# Fitting a nanobody to an endoflagellar protein

The surface covered by this nanobody ran from a short strand across a largely hydrophobic helix face and into the loop beyond it, with acidic residues along one side. It belonged to an endoflagellar protein from Chloroflexota, and the sequence shown may be just one domain of that protein.

Target sequence: MIKLTRLNGSELWVNADLIEFLEATPDTVISLVDGKKIVVADPPERVVAAIIAYWRQINAVPRRFTYAERGHGEPNASGQSQPAPQEG

Starting nanobody: EVQLVESGGRLVRTGGSLRLSCAASGSLDSFIFVGWFRQAPGKEREVVALIFRGGTYTWHADFVKGRFTISRDNAKNTVYLQMNSLKPEDTAVYYCAAKDPGSRFFYWGQGTQVTVSS

Backbone model:
């Protein structure tokens, strides 16, 4: 979830994984995969920065599955070493 | 399956220019964005530039703003990174990445090495 600000100043939490489009005309408009559009006061650069921070927080960069990446950087030591039923 | 193939990485001198290419096996419009990340030795991967679906918004990290430009060619399903005024600190493996709507994980290319000599 990322925190954004509506034009009226109220806070809004958005699931960054559901963002489909980002437009700046001149207000920032976020389109979600369900068709909802949200106008926010945050400039588009701040929205992207929030999305990037979200990715870092959830370890999104590479974690689930880059099978080549898993082999050399992830010995499964941190509670993921046990093979839960993985997709395969 | 989605495949991303980078090309164009090489050795260049400080102040030089280079264009990276990322060819996608399918339509670029199937992703919410395509982007360039880089990873220097001993550092975390960092996002360099993003281009959102339909080309509706492009974003560049502050450390490359004014020097790098992301663009796309829909007919070729290819995303480019034009890199100008290269500096030694730009030395890294550059990865192309893309993300599906609603997914938490990225598709990654194999990476292309860019080396900027002083």
């Amino acid at each position: 979830m990322i925190k954004l600000t509506r034009l009226n100043g109220s806070e809004l939490w958005v699931n960054a994984d559901l963002i489909e489009f980002l437009e700046a005309t001149p207000d920032t408009v976020i389109s979600l995969v369900d068709g909802k559009k949200i106008v926010v006061a945050d400039p588009p650069e701040r929205v992207v920065a929030a999305i990037i921070a979200y990715w870092r927080q959830i370890n999104a960069v590479p974690r689930r599955f880059t099978y080549a990446e898993r082999g050399h950087g992830e010995p499964n030591a941190s509670g993921q070493s046990q093979p839960a039923p993985q997709e395969g | 399956e989605v495949q991303l193939v980078e090309s164009g990485g090489r050795l260049v001198r400080t102040g030089g220019s280079l264009r990276l290419s990322c060819a996608a096996s399918g339509s670029l419009d199937s992703f919410i964005f395509v982007g360039w990340f880089r990873q220097a030795p001993g550092k975390e991967r960092e996002v360099v530039a993003l281009i959102f679906r339909g080309g509706t918004y492009t974003w560049h990290a502050d450390f490359v703003k004014g020097r790098f430009t992301i663009s796309r060619d829909n007919a070729k399903n290819t995303v480019y990174l034009q890199m100008n005024s290269l500096k030694p600190e730009d030395t890294a493996v550059y990865y192309c990445a893309a993300k599906d709507p609603g997914s938490r994980f990225f598709y990654w290319g194999q990476g292309t090495q860019v080396t900027v000599s002083s």

All structures here were computational predictions, and the effects of mutations were calculated at the binding interface rather than measured. Residues are numbered sequentially along each chain, without an antibody numbering scheme.

In the starting model, the binder's CDR2 lay against the target strand at E20 to E23 and reached V48, I52 and W55 on the helix. CDR1 touched target E20 and W55, CDR3 spanned from target D17 to A60, and several framework residues gathered around target V61. Each design was made from the best one so far, called the baseline.

## CDR2 beside the strand, and the edge of CDR1

The first design carried T56S. Binder T56 hydrogen-bonded to the backbone of target L22 and rested against E23. The calculation was indifferent to the swap, and the baseline stayed. In a shifted pose, serine kept the hydrogen bond but lost E23, suggesting that the hydroxyl mattered more than threonine's methyl group.

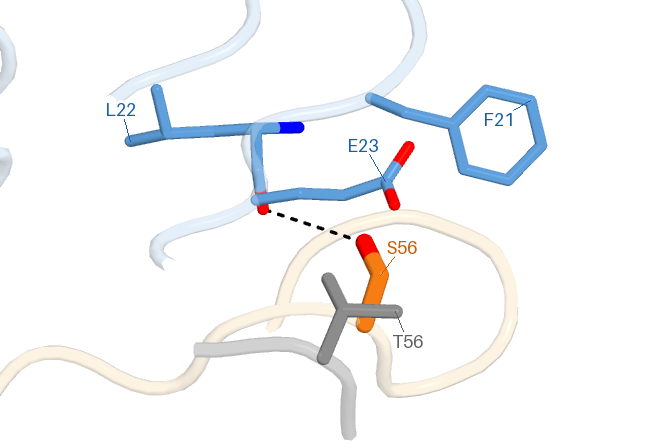
T56S is shown near target F21, L22 and E23, with the old side chain in gray, the new one in orange and target residues in blue. These views use one predicted model apiece and draw its polar contacts as dashes; some don't hold up in repeat predictions, and the text doesn't count them.

Next door, Y57S replaced a binder tyrosine that lay against target L22 and P44. This was predicted to diminish binding and was dropped. The variant could not be placed reliably, so its contacts were unknown, but a small polar serine would probably have left this nonpolar patch uncovered.

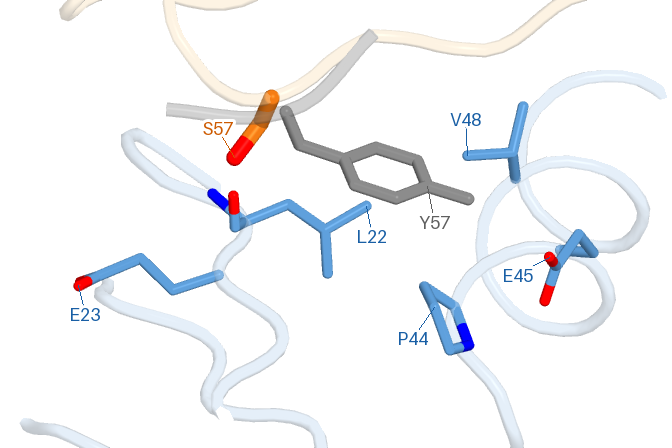
Y57S is laid onto the earlier design's pose, near target L22, P44 and V48.

S30R changed a CDR1 serine that had no consistent contact with the target. The predicted effect was neutral, and the mutation was not kept. Although the pose moved, the longer, charged arginine found no steady partner either.

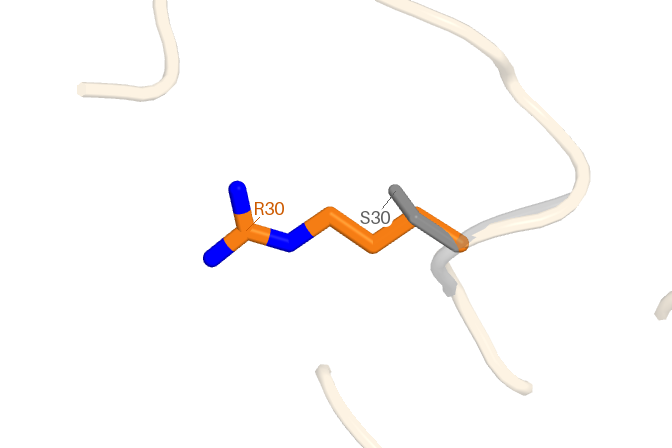
S30R is shown with the old binder laid onto the new pose and no target residue close enough to draw.

## Around the helix face

W59M/F105W paired a mutation at binder W59, which covered target V48 and I52, with one at CDR3 F105, which had no steady partner. The modelled interface deteriorated, and neither was retained. No dependable pose emerged. Losing the broad indole ring over the helix was a plausible cause, though the two mutations could not be separated.

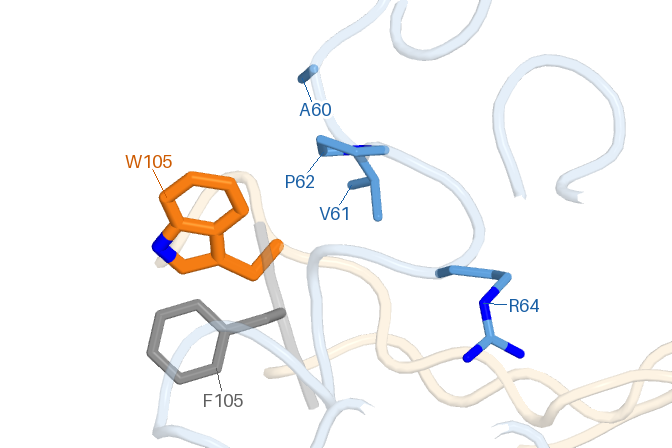
F105W, from the W59M/F105W design, is shown with target A60, V61, P62 and R64.

In L50D/S103G, the binder's original leucine sat against target W55, while the serine only grazed target D17. The calculation disfavored the pair, leaving the baseline unchanged. The new binding geometry was uncertain. Burying a carboxylate beside a tryptophan is usually costly, which made L50D the likelier cause, but glycine may also have loosened CDR3.

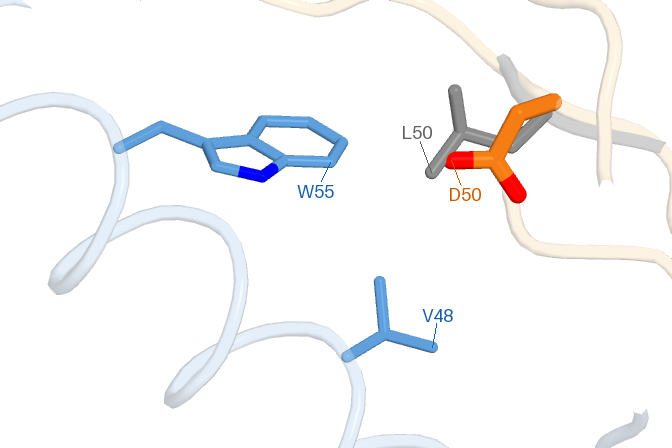
L50D is laid onto the earlier design's pose, beside target V48 and W55.

R53K/F106L altered both sides of the site. Binder R53 lay along target E20 and F21 and formed a salt bridge with E20, while binder F106 contacted target W55 and A60. The predicted effect was negative, and the pair was set aside. With no trustworthy pose, the cause remained open: either the shorter basic side chain or the missing aromatic ring could have contributed.

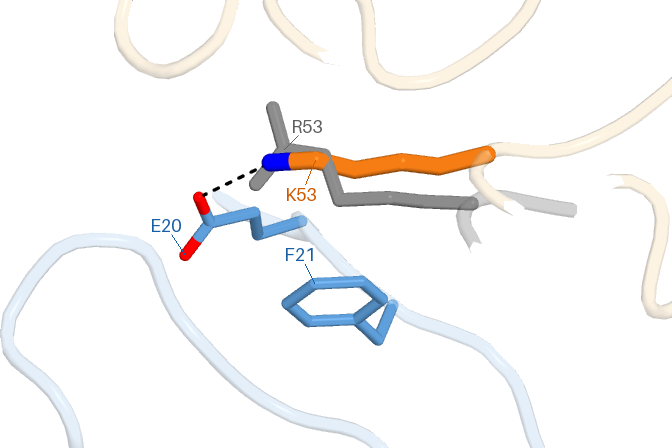
R53K, from the R53K/F106L design, is shown with target E20 and F21.

Y57F removed only the hydroxyl from the binder tyrosine over target L22 and P44. Predicted binding held about level, so tyrosine stayed. Phenylalanine kept those contacts and also reached target V48. Set beside Y57S, this suggested that the ring did the useful work and the hydroxyl was dispensable.

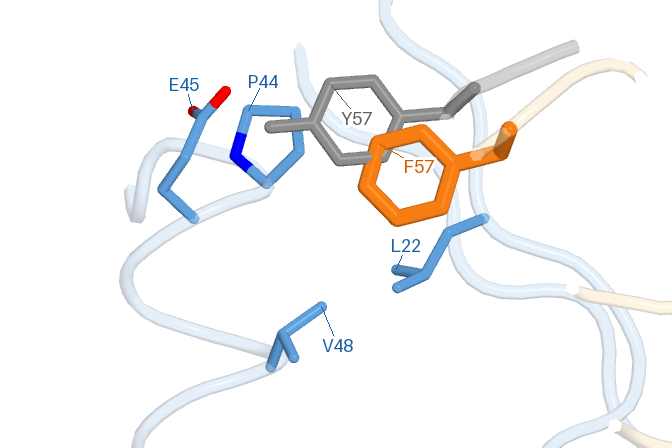
Y57F is shown among target L22, P44, E45 and V48.

In CDR3, R104P replaced an arginine that formed a salt bridge with target D17 and leaned on I58. The modelled interface neither improved nor deteriorated appreciably, and arginine was retained. Proline merely brushed target D17 and A60. The salt bridge may have been worth little because binder K99 also paired with D17 in the baseline, or proline's rigidity may have offset the loss.

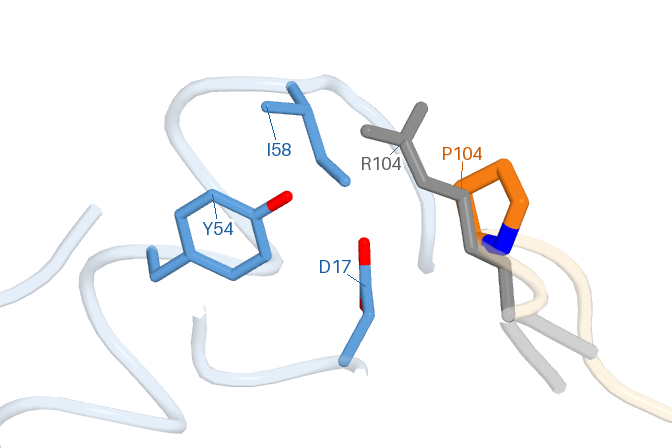
R104P is shown with target D17, Y54 and I58.

F33L exchanged the CDR1 phenylalanine resting on target W55 for a smaller, branched side chain. It was predicted to boost binding and became the new baseline. Leucine still touched W55, but the pose shifted, and binder K99 now lay against that tryptophan too. The smaller residue may have let the loops settle more closely around W55, whose flat ring suits the hydrocarbon stem of a lysine.

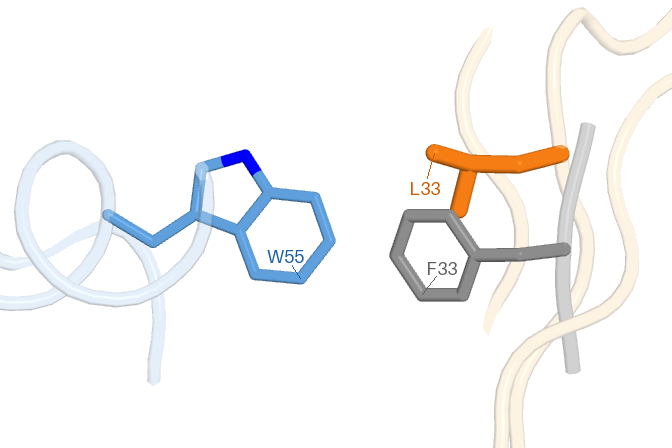
F33L is shown against target W55.

## The strand, the adjoining patch and the target's tail

On the F33L baseline, Y57L replaced a binder ring that now touched target L22, P44 and V48. The design was disfavored by the calculation and discarded. Leucine reached L22 and P44 but not V48, and the pose moved. Binder T56 lost target F21 and binder K99 lost its salt bridge to D17, while binder L50 gained target I52 and binder R104 paired with D17. Together with the serine and phenylalanine variants, this implied that position 57 needed the reach and flat shape of a ring as well as hydrophobicity.

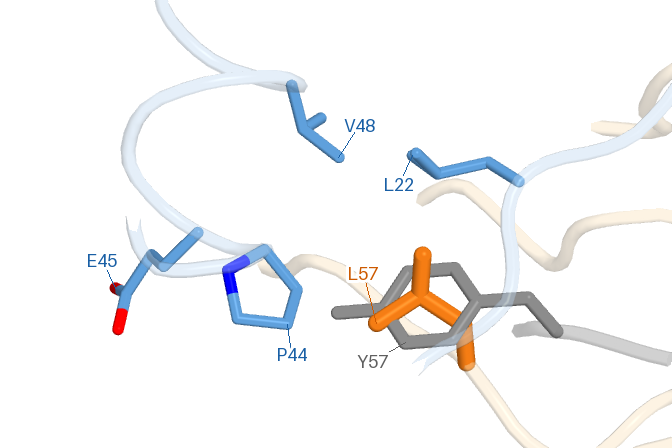
Y57L is shown with target L22, P44, E45 and V48.

F105Y added a hydroxyl to a CDR3 phenylalanine that, in this baseline, touched Q80 in the target's C-terminal tail. The calculation showed no real preference, and phenylalanine stayed. Tyrosine made no persistent contact, so the encounter with the tail was probably incidental.

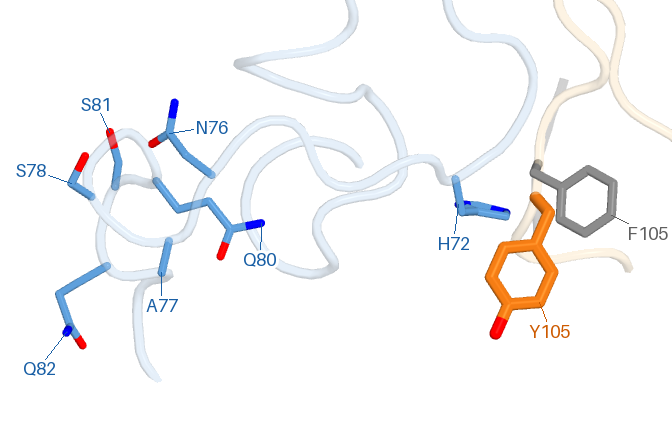
F105Y is shown near target tail residues including H72, N76 and Q80.

R53K/T56S combined two CDR2 mutations along the strand. Binder R53 contacted target E20 and F21, with a salt bridge to E20, and binder T56 now rested on F21. The modelled interface improved, and both mutations joined F33L in the baseline.

Lysine preserved arginine's contacts and added a hydrogen bond between its backbone and that of target E20. Serine kept F21 and hydrogen-bonded to the backbone of target L22. The slimmer side chains may have let CDR2 sit closer to the strand. Neither could take sole credit, since T56S alone had been neutral on the starting design and R53K had appeared only with F106L. The result did cast more suspicion on F106L in that earlier pair.

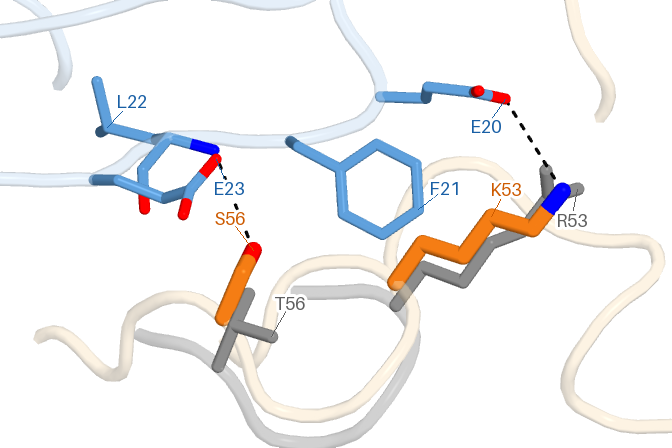
R53K/T56S is shown along target E20, F21, L22 and E23.

## The hydrophobic center and CDR3

W59Q put a polar amide in place of the binder tryptophan spanning target V48 and I52. The predicted effect was strongly negative, and tryptophan was kept. The variant had no reliable pose. Those target residues sit about a helical turn apart, forming a nonpolar ridge that glutamine would be expected to cover poorly. This single mutation also supported the idea that losing W59 had hurt W59M/F105W.

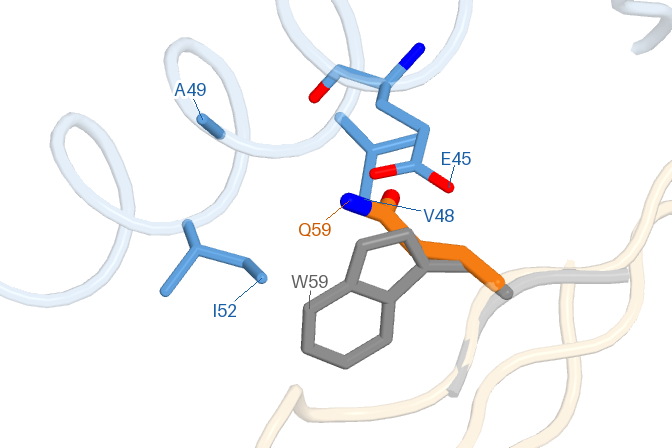
W59Q is laid onto the earlier design's pose, near target E45, V48, A49 and I52.

F106P changed the CDR3 phenylalanine nestled among target W55, A60 and V61. It was predicted to diminish binding and was not carried forward. Proline made no lasting contact, and farther away binder I32 lost target D17 while binder K53 lost its backbone hydrogen bond to E20. The ring probably helped seat the whole nanobody, consistent with the design containing F106L, although proline could also have distorted the loop.

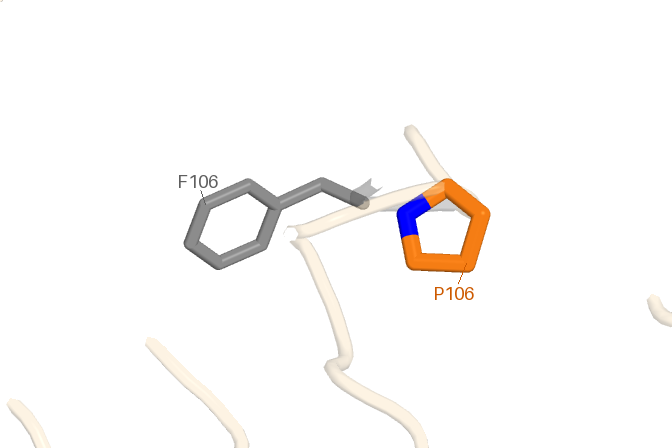
F106P is shown with the old binder laid onto the new pose, where no target residue is near enough to draw.

F52G/W59V replaced two CDR2 aromatics. Binder F52 contacted target L22, V48 and I51, and binder W59 covered V48 and I52. The modelled interface deteriorated sharply, so the baseline stood. No convincing pose was found. Removing both rings presumably stripped much of the cover from the strand and helix, but the share due to F52G was not isolated.

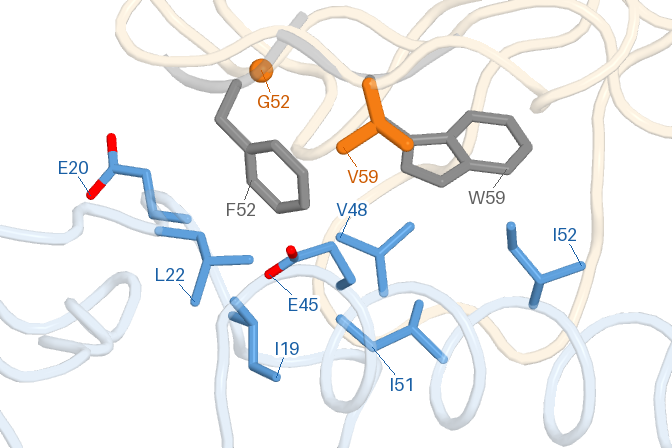
F52G/W59V is shown with target residues including L22, V48, I51 and I52.

L50W/G102V enlarged two binder residues. L50 sat against target I52 and W55, and G102 formed a backbone-to-backbone hydrogen bond with target D17. The calculation heavily disfavored this design, and it was dropped. Its contacts could not be assigned with confidence. Tryptophan may have crowded the helix, valine may have resisted a backbone shape that glycine adopts easily, or both.

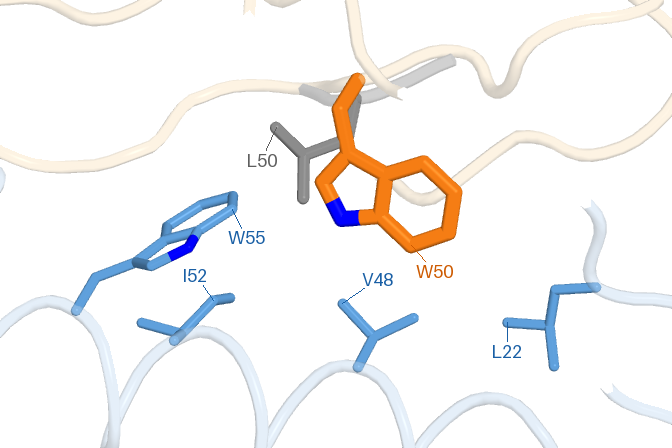
L50W is laid onto the earlier design's pose, among target L22, V48, I52 and W55.

## The margins of the site

F105Y was tried again on the F33L/R53K/T56S baseline, where binder F105 had no stable target contact. Predicted binding was essentially unchanged, and the mutation was left out. Tyrosine found no regular partner either, reinforcing the impression that this position lay outside the working interface.

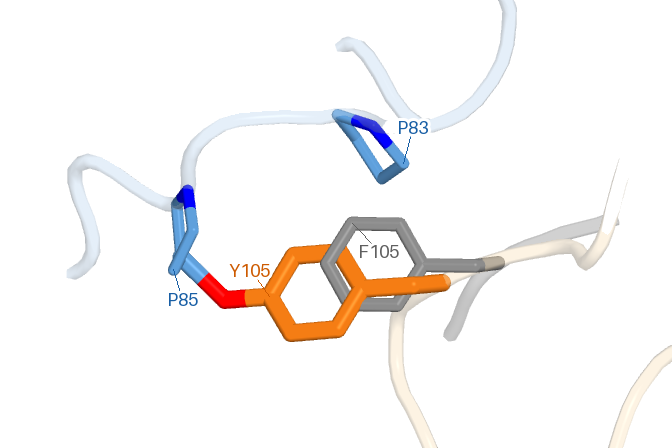
F105Y is shown near target P83 and P85.

K53N removed the charge from the binder lysine that touched target E20 and F21 and held E20 through both a salt bridge and a backbone hydrogen bond. The calculation favored it, and it became the baseline. Asparagine kept the backbone bond and the packing, and replaced the salt bridge with a hydrogen bond to E20. A short amide has less flexibility to lose on binding than lysine or arginine and is cheaper to strip of water, which may have outweighed the lost charge pairing.

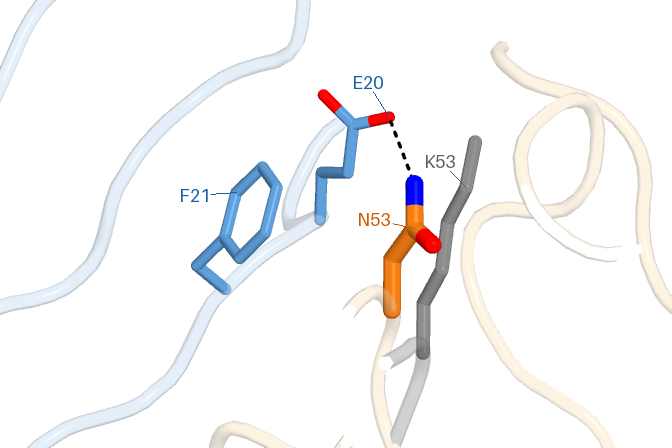
K53N is shown beside target E20 and F21.

## What this surface asks of a binder

The best design overall carried F33L/R53N/T56S relative to the start. Its interface was modelled with confidence, and its predicted binding was far better than that of the starting nanobody.

Final nanobody: EVQLVESGGRLVRTGGSLRLSCAASGSLDSFILVGWFRQAPGKEREVVALIFNGGSYTWHADFVKGRFTISRDNAKNTVYLQMNSLKPEDTAVYYCAAKDPGSRFFYWGQGTQVTVSS

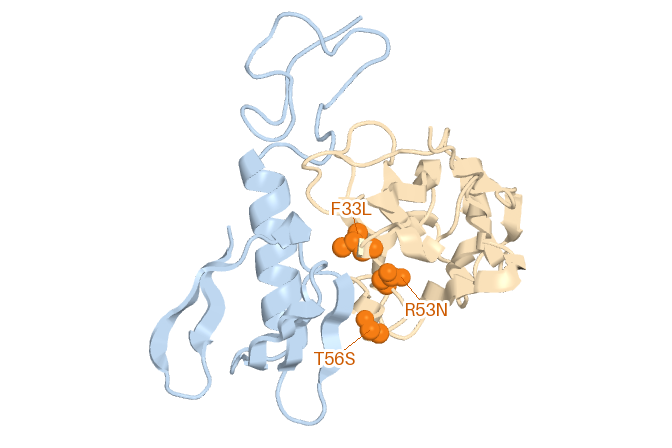
The whole final complex is shown with the target in pale blue, the binder in pale orange and the side chains changed by F33L/R53N/T56S as orange spheres.

The predictions favored broad hydrophobic cover of the target's helix and the patch beside it. The clearest cases were binder W59 over target V48 and I52, an aromatic ring at binder position 57 over target L22, P44 and V48, and binder F106 against target W55, A60 and V61. Binder L50 and F52 belonged to the same cluster, though they were changed only in pairs. Beside target W55, leucine was preferred to phenylalanine at binder position 33.

Along the strand, the calculations favored compact hydrogen-bonding residues: binder N53 against target E20, and a hydroxyl at binder position 56 for the backbone of target L22. The acidic side did not need every available positive charge, since position 53 did better with a neutral amide and R104 was replaceable. Binder K99 and the backbone of G102 still held target D17 in the final model.

The changes to avoid, by these predictions, were trading the contacting aromatics at binder positions 57, 59 and 106 for smaller or polar residues and, less certainly, removing the ring at 52, adding charge or bulk at 50, or replacing the glycine at 102. Mutations made alone at the peripheral positions 30 and 105 offered no predicted gain.